# Side-chain swaps in a nanobody against a methyltransferase domain

The starting design was a nanobody set, with all three CDR loops, against the DNA binding domain of a Corynebacterium 6-O-methylguanine DNA methyltransferase. Every structure and every judgment of binding here was computed, not measured.

Target: MSSPELADRVLAIVARIPRGQVMTYGEVGAEAGCGPRQVGRIMRECGSEVAWWRVVRADGSSALAERARPHWLADGLPMRGERVDLRSLGPESPE

Starting nanobody: QVQLVESGGGLVQAGGSLRLSCAVSGRTLAGAIVGWFRQAPGKEREFVATITWFLGRTLYADSVKGRFTISRDTAKNMVFLQMNSLKIEDTALYYCAVLRRGLGDDRGNPDTYAYWGQGTQVTVSS

Structure prediction before any mutation:
């Protein structure tokens, strides 16, 4: 699959994430047909024009958490420390 | 909370067709992966198919490829399993389930799913 076509799919998926929701890199990858590392690369290269703060790691963290936090709060996302609380937003992970 | 209710099971002759439905209620399904599993008496729960919510990307167990089709209706929050060319070995209790967040790569393992329906029985007779 060509890189431009994959990047377009990833960005289109991220653009569809509603306010108050997030997806993990792995979840975006499942939709796009790629791994979470490729999603991360595309978001670093092309993600500035979409709601990039709505893509987080599986544990709710982000490498850009300081920059993301104002967006997370404005979105009304549930927080656990410096992370988005994914347990409150969808199917629960085992504790 | 996500709740799942399966329907559409029944008795069908080998070679016949049946369509299962799964009504999904609860939170928005952003990032969701919904799967069908089945369990025959005395056997472990077995992966059948999955579908991703936004783009509808599918994955099938080898034993059902070409015979079963998973689909979803995002407007009605429903997932379906169309089962054609049914065989006696397809007899099982069929469950729909939603994958745990962050576990998208291991979609065939029932232990990675957080929410399950109660199941609908499919019985294929000769």
């Amino acid at each position: 699959m060509s890189s431009p076509e994959l990047a377009d799919r990833v960005l289109a998926i991220v653009a569809r994430i509603p306010r108050g929701q997030v997806m993990t890199y792995g979840e975006v990858g499942a939709e796009a047909g790629c791994g979470p590392r490729q999603v991360g690369r595309i978001m670093r290269e092309c993600g500035s024009e979409v709601a990039w703060w709505r893509v987080v790691r599986a544990d709710g963290s982000s490498a850009l958490a300081e920059r993301a936090r104002p967006h997370w709060l404005a979105d009304g996302l549930p927080m656990r420390g410096e992370r988005v609380d994914l347990r409150s937003l969808g199917p629960e992970s085992p504790e | 909370q996500v709740q799942l209710v399966e329907s559409g099971g029944g008795l069908v002759q080998a070679g016949g067709s049946l369509r299962l439905s799964c009504a999904v209620s609860g939170r928005t399904l952003a990032g969701a992966i919904v799967g069908w599993f089945r369990q025959a008496p005395g056997k472990e729960r077995e992966f059948v198919a999955t579908i991703t919510w936004f783009l509808g990307r599918t994955l099938y167990a080898d034993s059902v490829k070409g015979r079963f089709t998973i689909s979803r209706d995002t407007a009605k929050n429903m997932v379906f399993l169309q089962m054609n060319s049914l065989k006696i070995e397809d007899t099982a209790l069929y469950y729909c389930a939603v994958l745990r967040r962050g576990l998208g790569d291991d979609r065939g393992n029932p232990d990675t799913y957080a929410y399950w329906g109660q199941g609908t029985q499919v019985t294929v007779s000769s």

Numbering is sequential along each chain, with no antibody scheme. Binder residues 52 to 57, in CDR2, gathered around target E31, on a helix. CDR1 reached target M23 and S88, while CDR3 lay against the target's P91 loop and sent R101 into a salt bridge with target E27. Each design was made from the best so far, called the parent.

## Design 1: W53K and R57Y

The backbone of binder W53 hydrogen-bonded to target E31, and binder R57, though near the like charge of target R9, bonded to the backbone of target E31 and A32. Swapping in lysine and tyrosine was predicted to destabilize the complex severely. No reliable pose emerged, so blaming the loss of arginine's bonds is only a guess.

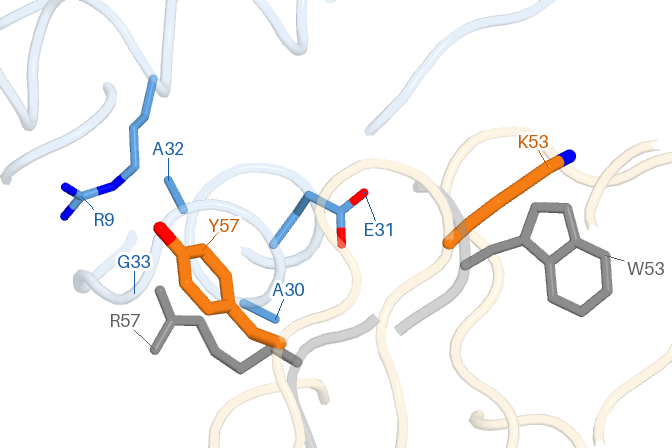
R57Y and W53K by target R9 and A30 to G33, with old side chains gray, new ones orange and target residues blue. Dashes in these pictures mark polar contacts in a single prediction; only those that persist from model to model count as bonds in the text.

## Design 2: L55A

Binder L55 rested on target I13 and E31. Trimmed to alanine, it gave a design that ranked better and became the parent. The backbone bond to E31 survived, and binder R100 gained contact with target E92. This position probably mattered for its backbone more than its bulk.

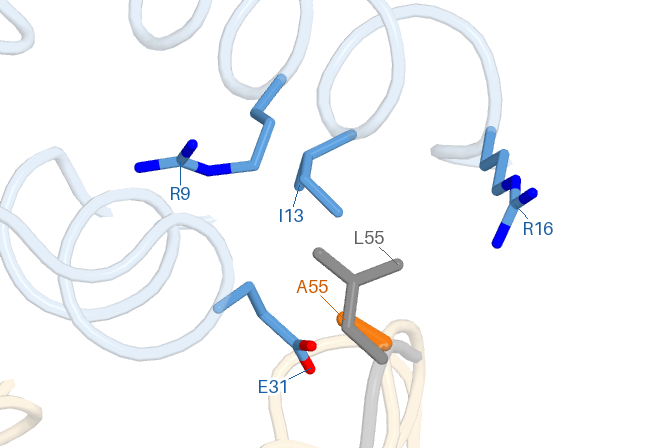
L55A beside target R9, I13, R16 and E31.

## Design 3: R27K, I33F and A114Y

Binder R27 lay against target L89, I33 grazed target A30, and A114 skimmed target P91 to S93. The predicted effect of the three swaps was negative. Both new rings packed where their predecessors had only brushed, while K27 left L89 and scarcely reached target Q21. Added contact did not pay, though no one swap could be blamed.

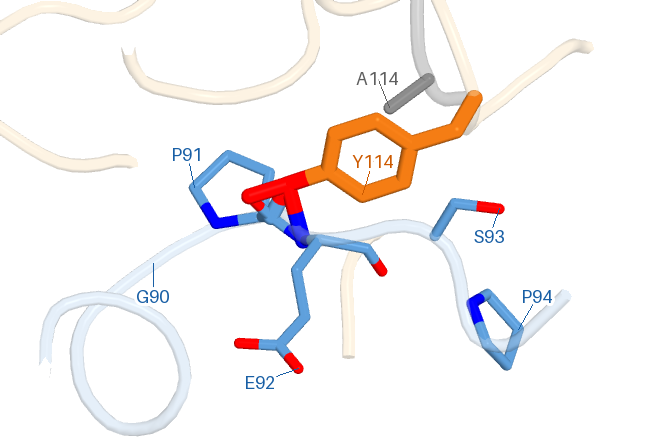
A114Y along target G90 to P94.

## Design 4: W53R, F54L and L103D

Binder W53 held target E31 through its backbone, F54 covered target I13, R16, M23 and E31, and L103 had no lasting partner. This design ranked higher, and all three swaps were kept.

L54 retained the ring's partners and added a backbone bond to target R16, R53 preserved the E31 bond, and D103 only skirted the surface. Binder L29 and A30 also engaged target Q21. Leucine may have seated the loop better on this partly hydrophobic patch, but its share was not isolated.

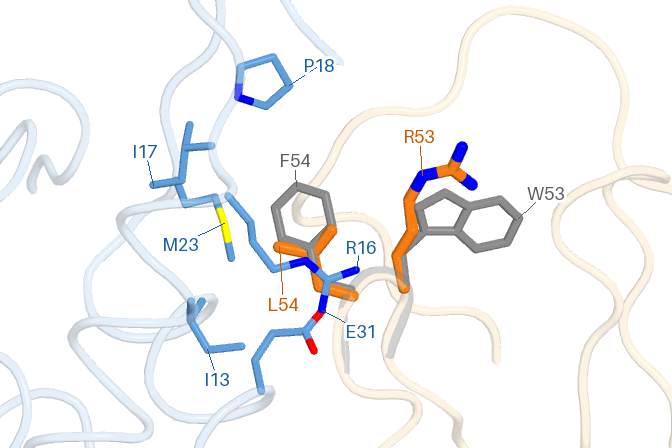
F54L and W53R with target I13, R16, M23 and E31.

## Design 5: T28V and G104A

Binder T28 made no persistent contact, and G104 brushed target G26 and A30. Together the swaps were predicted to stabilize the complex and were carried forward. V28 stayed clear of the target, A104 settled on G26, and binder D105 reached target P36, although some other CDR3 contacts went. A helical glycine leaves room for a neighbour's methyl group, which may explain the gain.

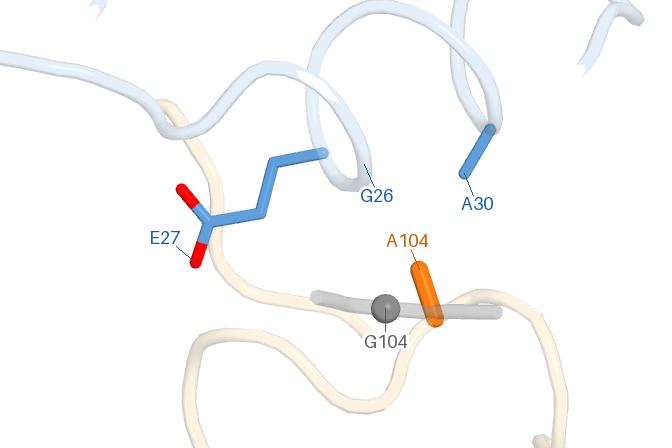
G104A facing target G26, E27 and A30.

## Design 6: A32V and R53H

Binder A32 had no regular target partner, and R53 made the backbone bond to target E31. With valine and histidine, the design ranked better and took over as parent. H53 kept that bond, V32 remained out of contact, and binder A30 picked up target M23. Any benefit was presumably indirect, perhaps through loop shape.

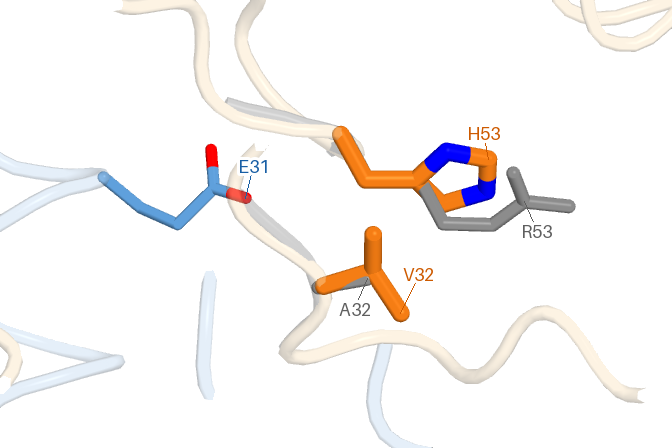
R53H and A32V, with target E31.

## Design 7: H53R

Binder H53, bonded through its backbone to target E31, went back to arginine. The ranking was essentially unchanged, and the parent kept histidine. The bond persisted, though binder A30 lost target M23 and binder A104 lost target E27. Either side chain apparently served, which points to V32 as the likelier source of the previous gain.

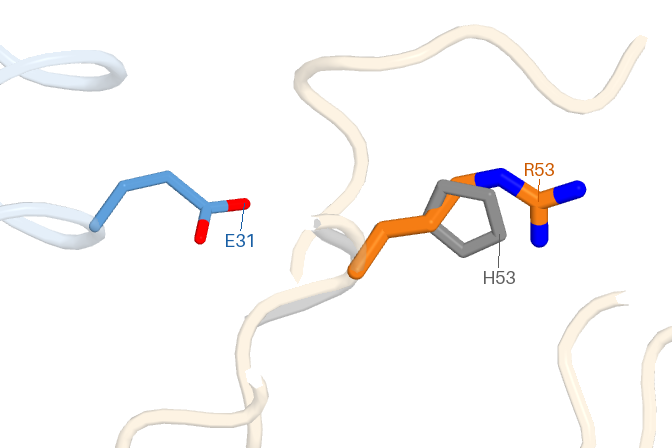
H53R next to target E31.

## Design 8: L29T and Y115I

Binder L29 touched target Q21 and L89, and Y115 leaned on target P91. The predicted effect was positive, and both swaps entered the parent.

T29 kept only Q21, while I115 contacted both P91 and E92. The binder's N-terminus now paired with the target, backbone to backbone: binder Q1 with S93, and binder V2 with P91. Removing the tyrosine ring plausibly let the chains approach, though the swaps were not tested separately.

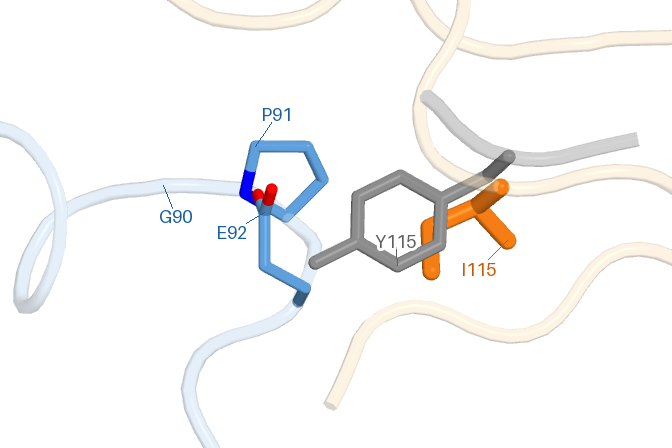
Y115I against target G90, P91 and E92.

## Design 9: T29L, A55L and I115Y

Binder T29 sat on target Q21, A55 on target E31, and I115 on target P91 and E92. With the starting residues restored at all three, the design ranked far lower. The leucines recovered target L89 and I13, but Y115 hardly met the target and the N-terminal bonds disappeared. That pairing may have been worth more than the recovered hydrophobic contacts.

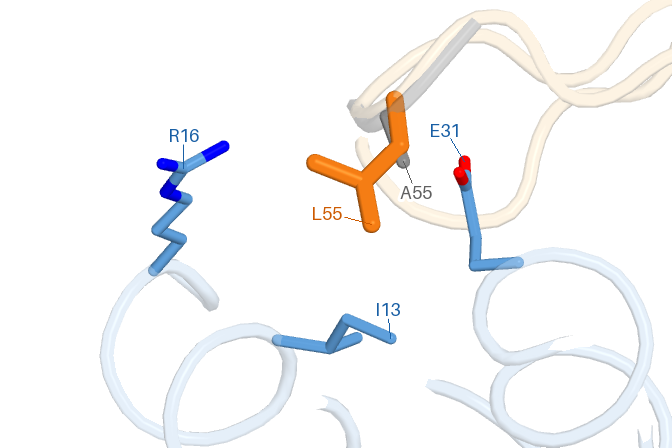
A55L near target I13, R16 and E31.

## Design 10: A30F, R57F and I115Y

Binder A30 engaged target Q21 and M23, R57 bonded to the backbone of target E31 and A32, and I115 covered target P91 and E92. Making all three aromatic had a strongly negative predicted effect.

F30 spread onto target I17 and P18 but lost its Q21 bond, and F57, with no side-chain donor, kept only target G33. The N-terminal pairing vanished again, strengthening the suspicion that tyrosine at 115 obstructed it.

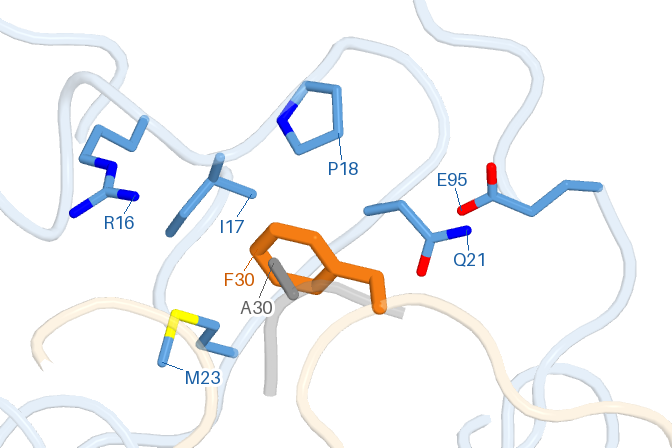
A30F among target I17, P18, Q21 and M23.

## Design 11: R27K, L54S and R101V

Binder R27 bonded to the backbone of target S88, and L54 filled the patch around target I13 and M23. Binder R101 combined its salt bridge to target E27 with bonds to the backbone of target V22 and L89. The triple swap ranked far worse, and the nanobody could not be placed with confidence. Serine offers little hydrophobic surface and valine has no charge, so two anchors were probably removed at once.

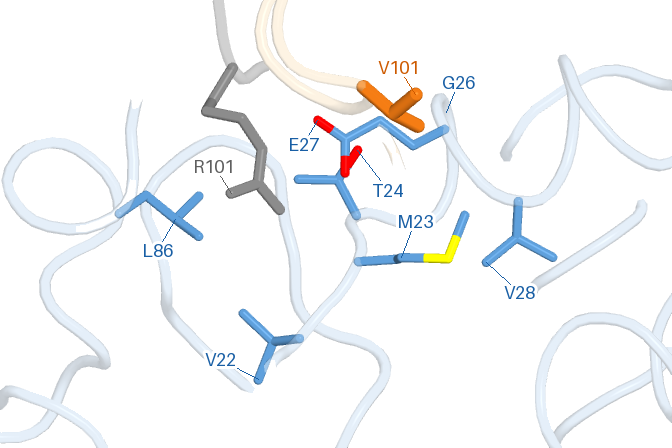
R101V, laid onto the earlier design's pose, with target V22, E27 and L86.

## Design 12: G31N, A55H and R107E

Binder G31 just reached target M23 and E27, A55 held target E31, and R107 lay on target A30. These swaps were predicted to destabilize the complex. N31 met E27, and H55 touched target I13 and bonded to target R16. However, E107 drew back, binder L54 lost I13, and binder A30 lost M23. The larger residues may have won their contacts at their neighbours' expense.

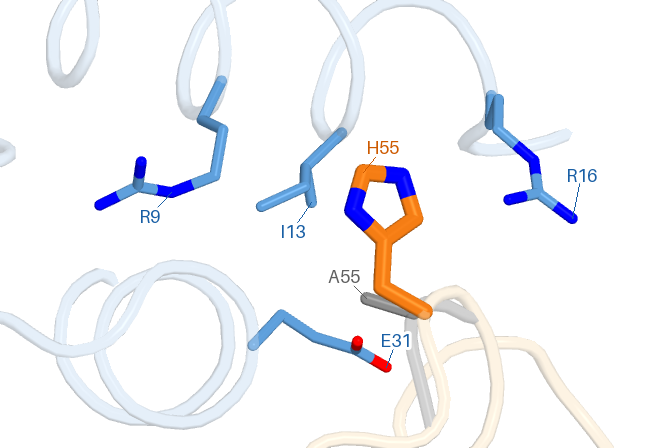
A55H with target R9, I13, R16 and E31.

## Design 13: D105E

Binder D105 rested against target P36. Lengthening it to glutamate had a neutral predicted effect, so aspartate stayed. E105 touched the same proline, suggesting that the extra methylene was tolerated but found nothing new.

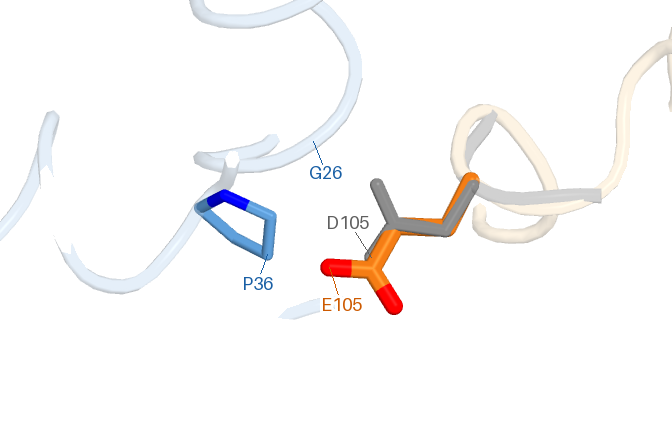
D105E by target G26 and P36.

## Design 14: A30I, T52S and L54M

Binder A30 contacted target Q21 and M23, T52 contacted target A30 and E31, and L54 occupied its patch by target I13. The design ranked lower than the parent. I30 added target I17 and P18, but binder T29 came off Q21. S52 kept its E31 hydrogen bond while losing target A30, and M54 lost the backbone bond to target R16. Any of these losses could have contributed.

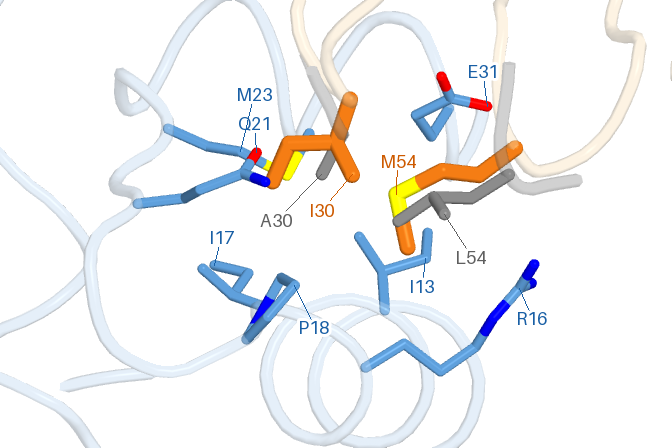
L54M and A30I with target I13, R16, P18, Q21, M23 and E31.

## Design 15: G31P and L54I

Binder G31 lightly touched target M23 and E27, while L54 packed in its patch and bonded to target R16 and E31. With proline and isoleucine, the design ranked worse. I54 reproduced leucine's contacts and P31 pressed on M23, but binder T29 and A30 lost their packing on target Q21 and M23. Proline's restricted backbone may have distorted CDR1.

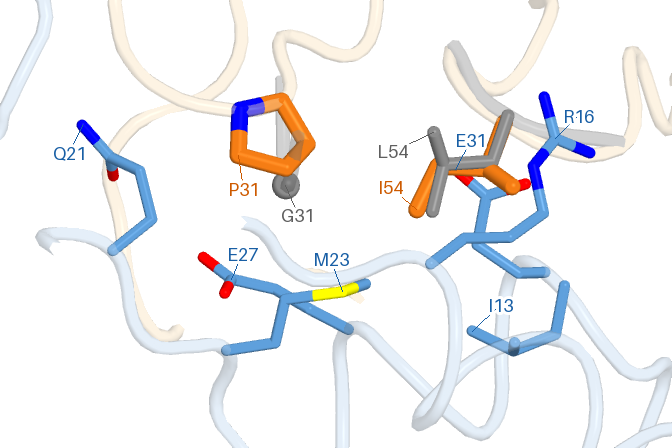
L54I and G31P with target I13, R16, Q21, M23, E27 and E31.

## Design 16: I33T and A104L

Binder I33 made glancing contact with target A30, and A104 sat on target G26 and E27. The pair was predicted to destabilize the complex. T33 had no lasting partner, and L104 extended to target A30, while binder D105 and R107 lost their hold on target P36 and A30. Leucine perhaps crowded a site better suited to a methyl group.

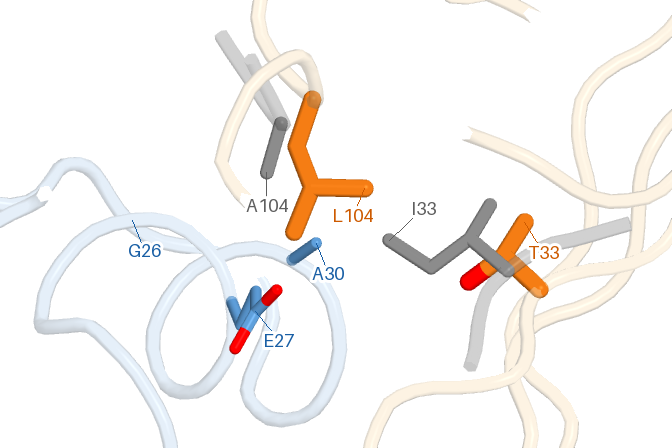
A104L and I33T near target G26, E27 and A30.

## Design 17: R107F

Binder R107 lay across target A30. Phenylalanine there, the only swap, ranked lower. The ring still covered that alanine, but binder D105 left target P36. Arginine's flexibility or charge may have helped hold this part of CDR3 in place.

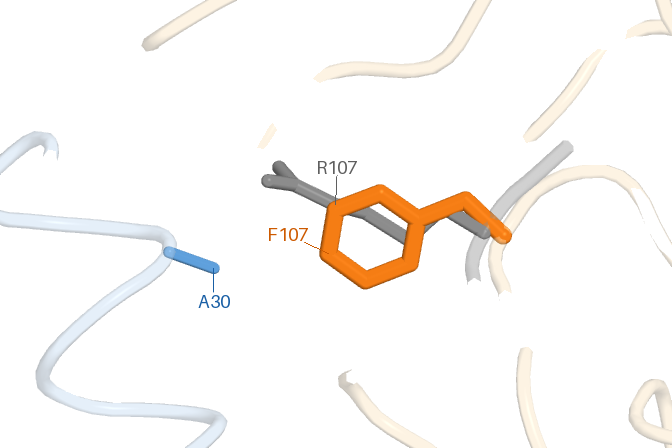
R107F over target A30.

## Design 18: G31N, R101Q and R107L

Binder G31 skimmed target M23 and E27, R101 linked target V22, E27 and L89, and R107 touched target A30. The predicted effect was negative. N31 met E27 and L107 kept target A30, but Q101 traded all of arginine's partners for target L86. Losing the salt bridge was a likely cost, although binder L54 also slipped off target I13.

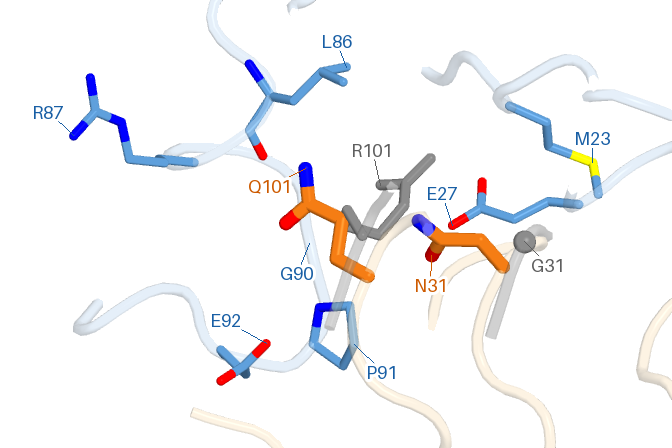
R101Q and G31N with target M23, E27, L86 and P91.

## The best design

Design 8 was the best overall. It ranked far better than the start, with a confidently predicted interface, and carried T28V, L29T, A32V, W53H, F54L, L55A, L103D, G104A and Y115I.

Final nanobody: QVQLVESGGGLVQAGGSLRLSCAVSGRVTAGVIVGWFRQAPGKEREFVATITHLAGRTLYADSVKGRFTISRDTAKNMVFLQMNSLKIEDTALYYCAVLRRGDADDRGNPDTYAIWGQGTQVTVSS

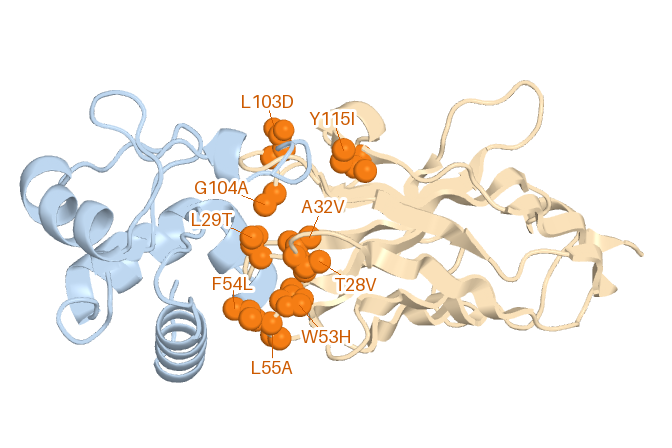
The final complex, with the target pale blue, the binder pale orange and side chains that differ from the start as orange spheres.

## What this target wants

The predictions favored a CDR2 that surrounds target E31 with hydrogen bonds, from binder T52 and the backbone of residues 53 to 55. Histidine or arginine served at 53. The best combination had leucine at 54 over target I13 and M23, a small residue at 55, and arginine at 57 to bond to the target backbone.

In CDR3, they favored arginine at 101 for target E27 and nearby backbone, alanine at 104 against target G26, either acid at 105, and arginine at 107. Isoleucine at 115 went with pairing of the binder's N-terminus to target P91 and S93. In CDR1, binder A30 and G31 seemed best left small beside target Q21 and M23.

Most swaps came in groups, so these preferences are largely inferred. The predictions argued against replacing the arginines at binder 57 and 101, restoring tyrosine at 115, or adding bulk at 30, 31, 55 or 104. Larger side chains there often gained contacts of their own while the surrounding interface lost others.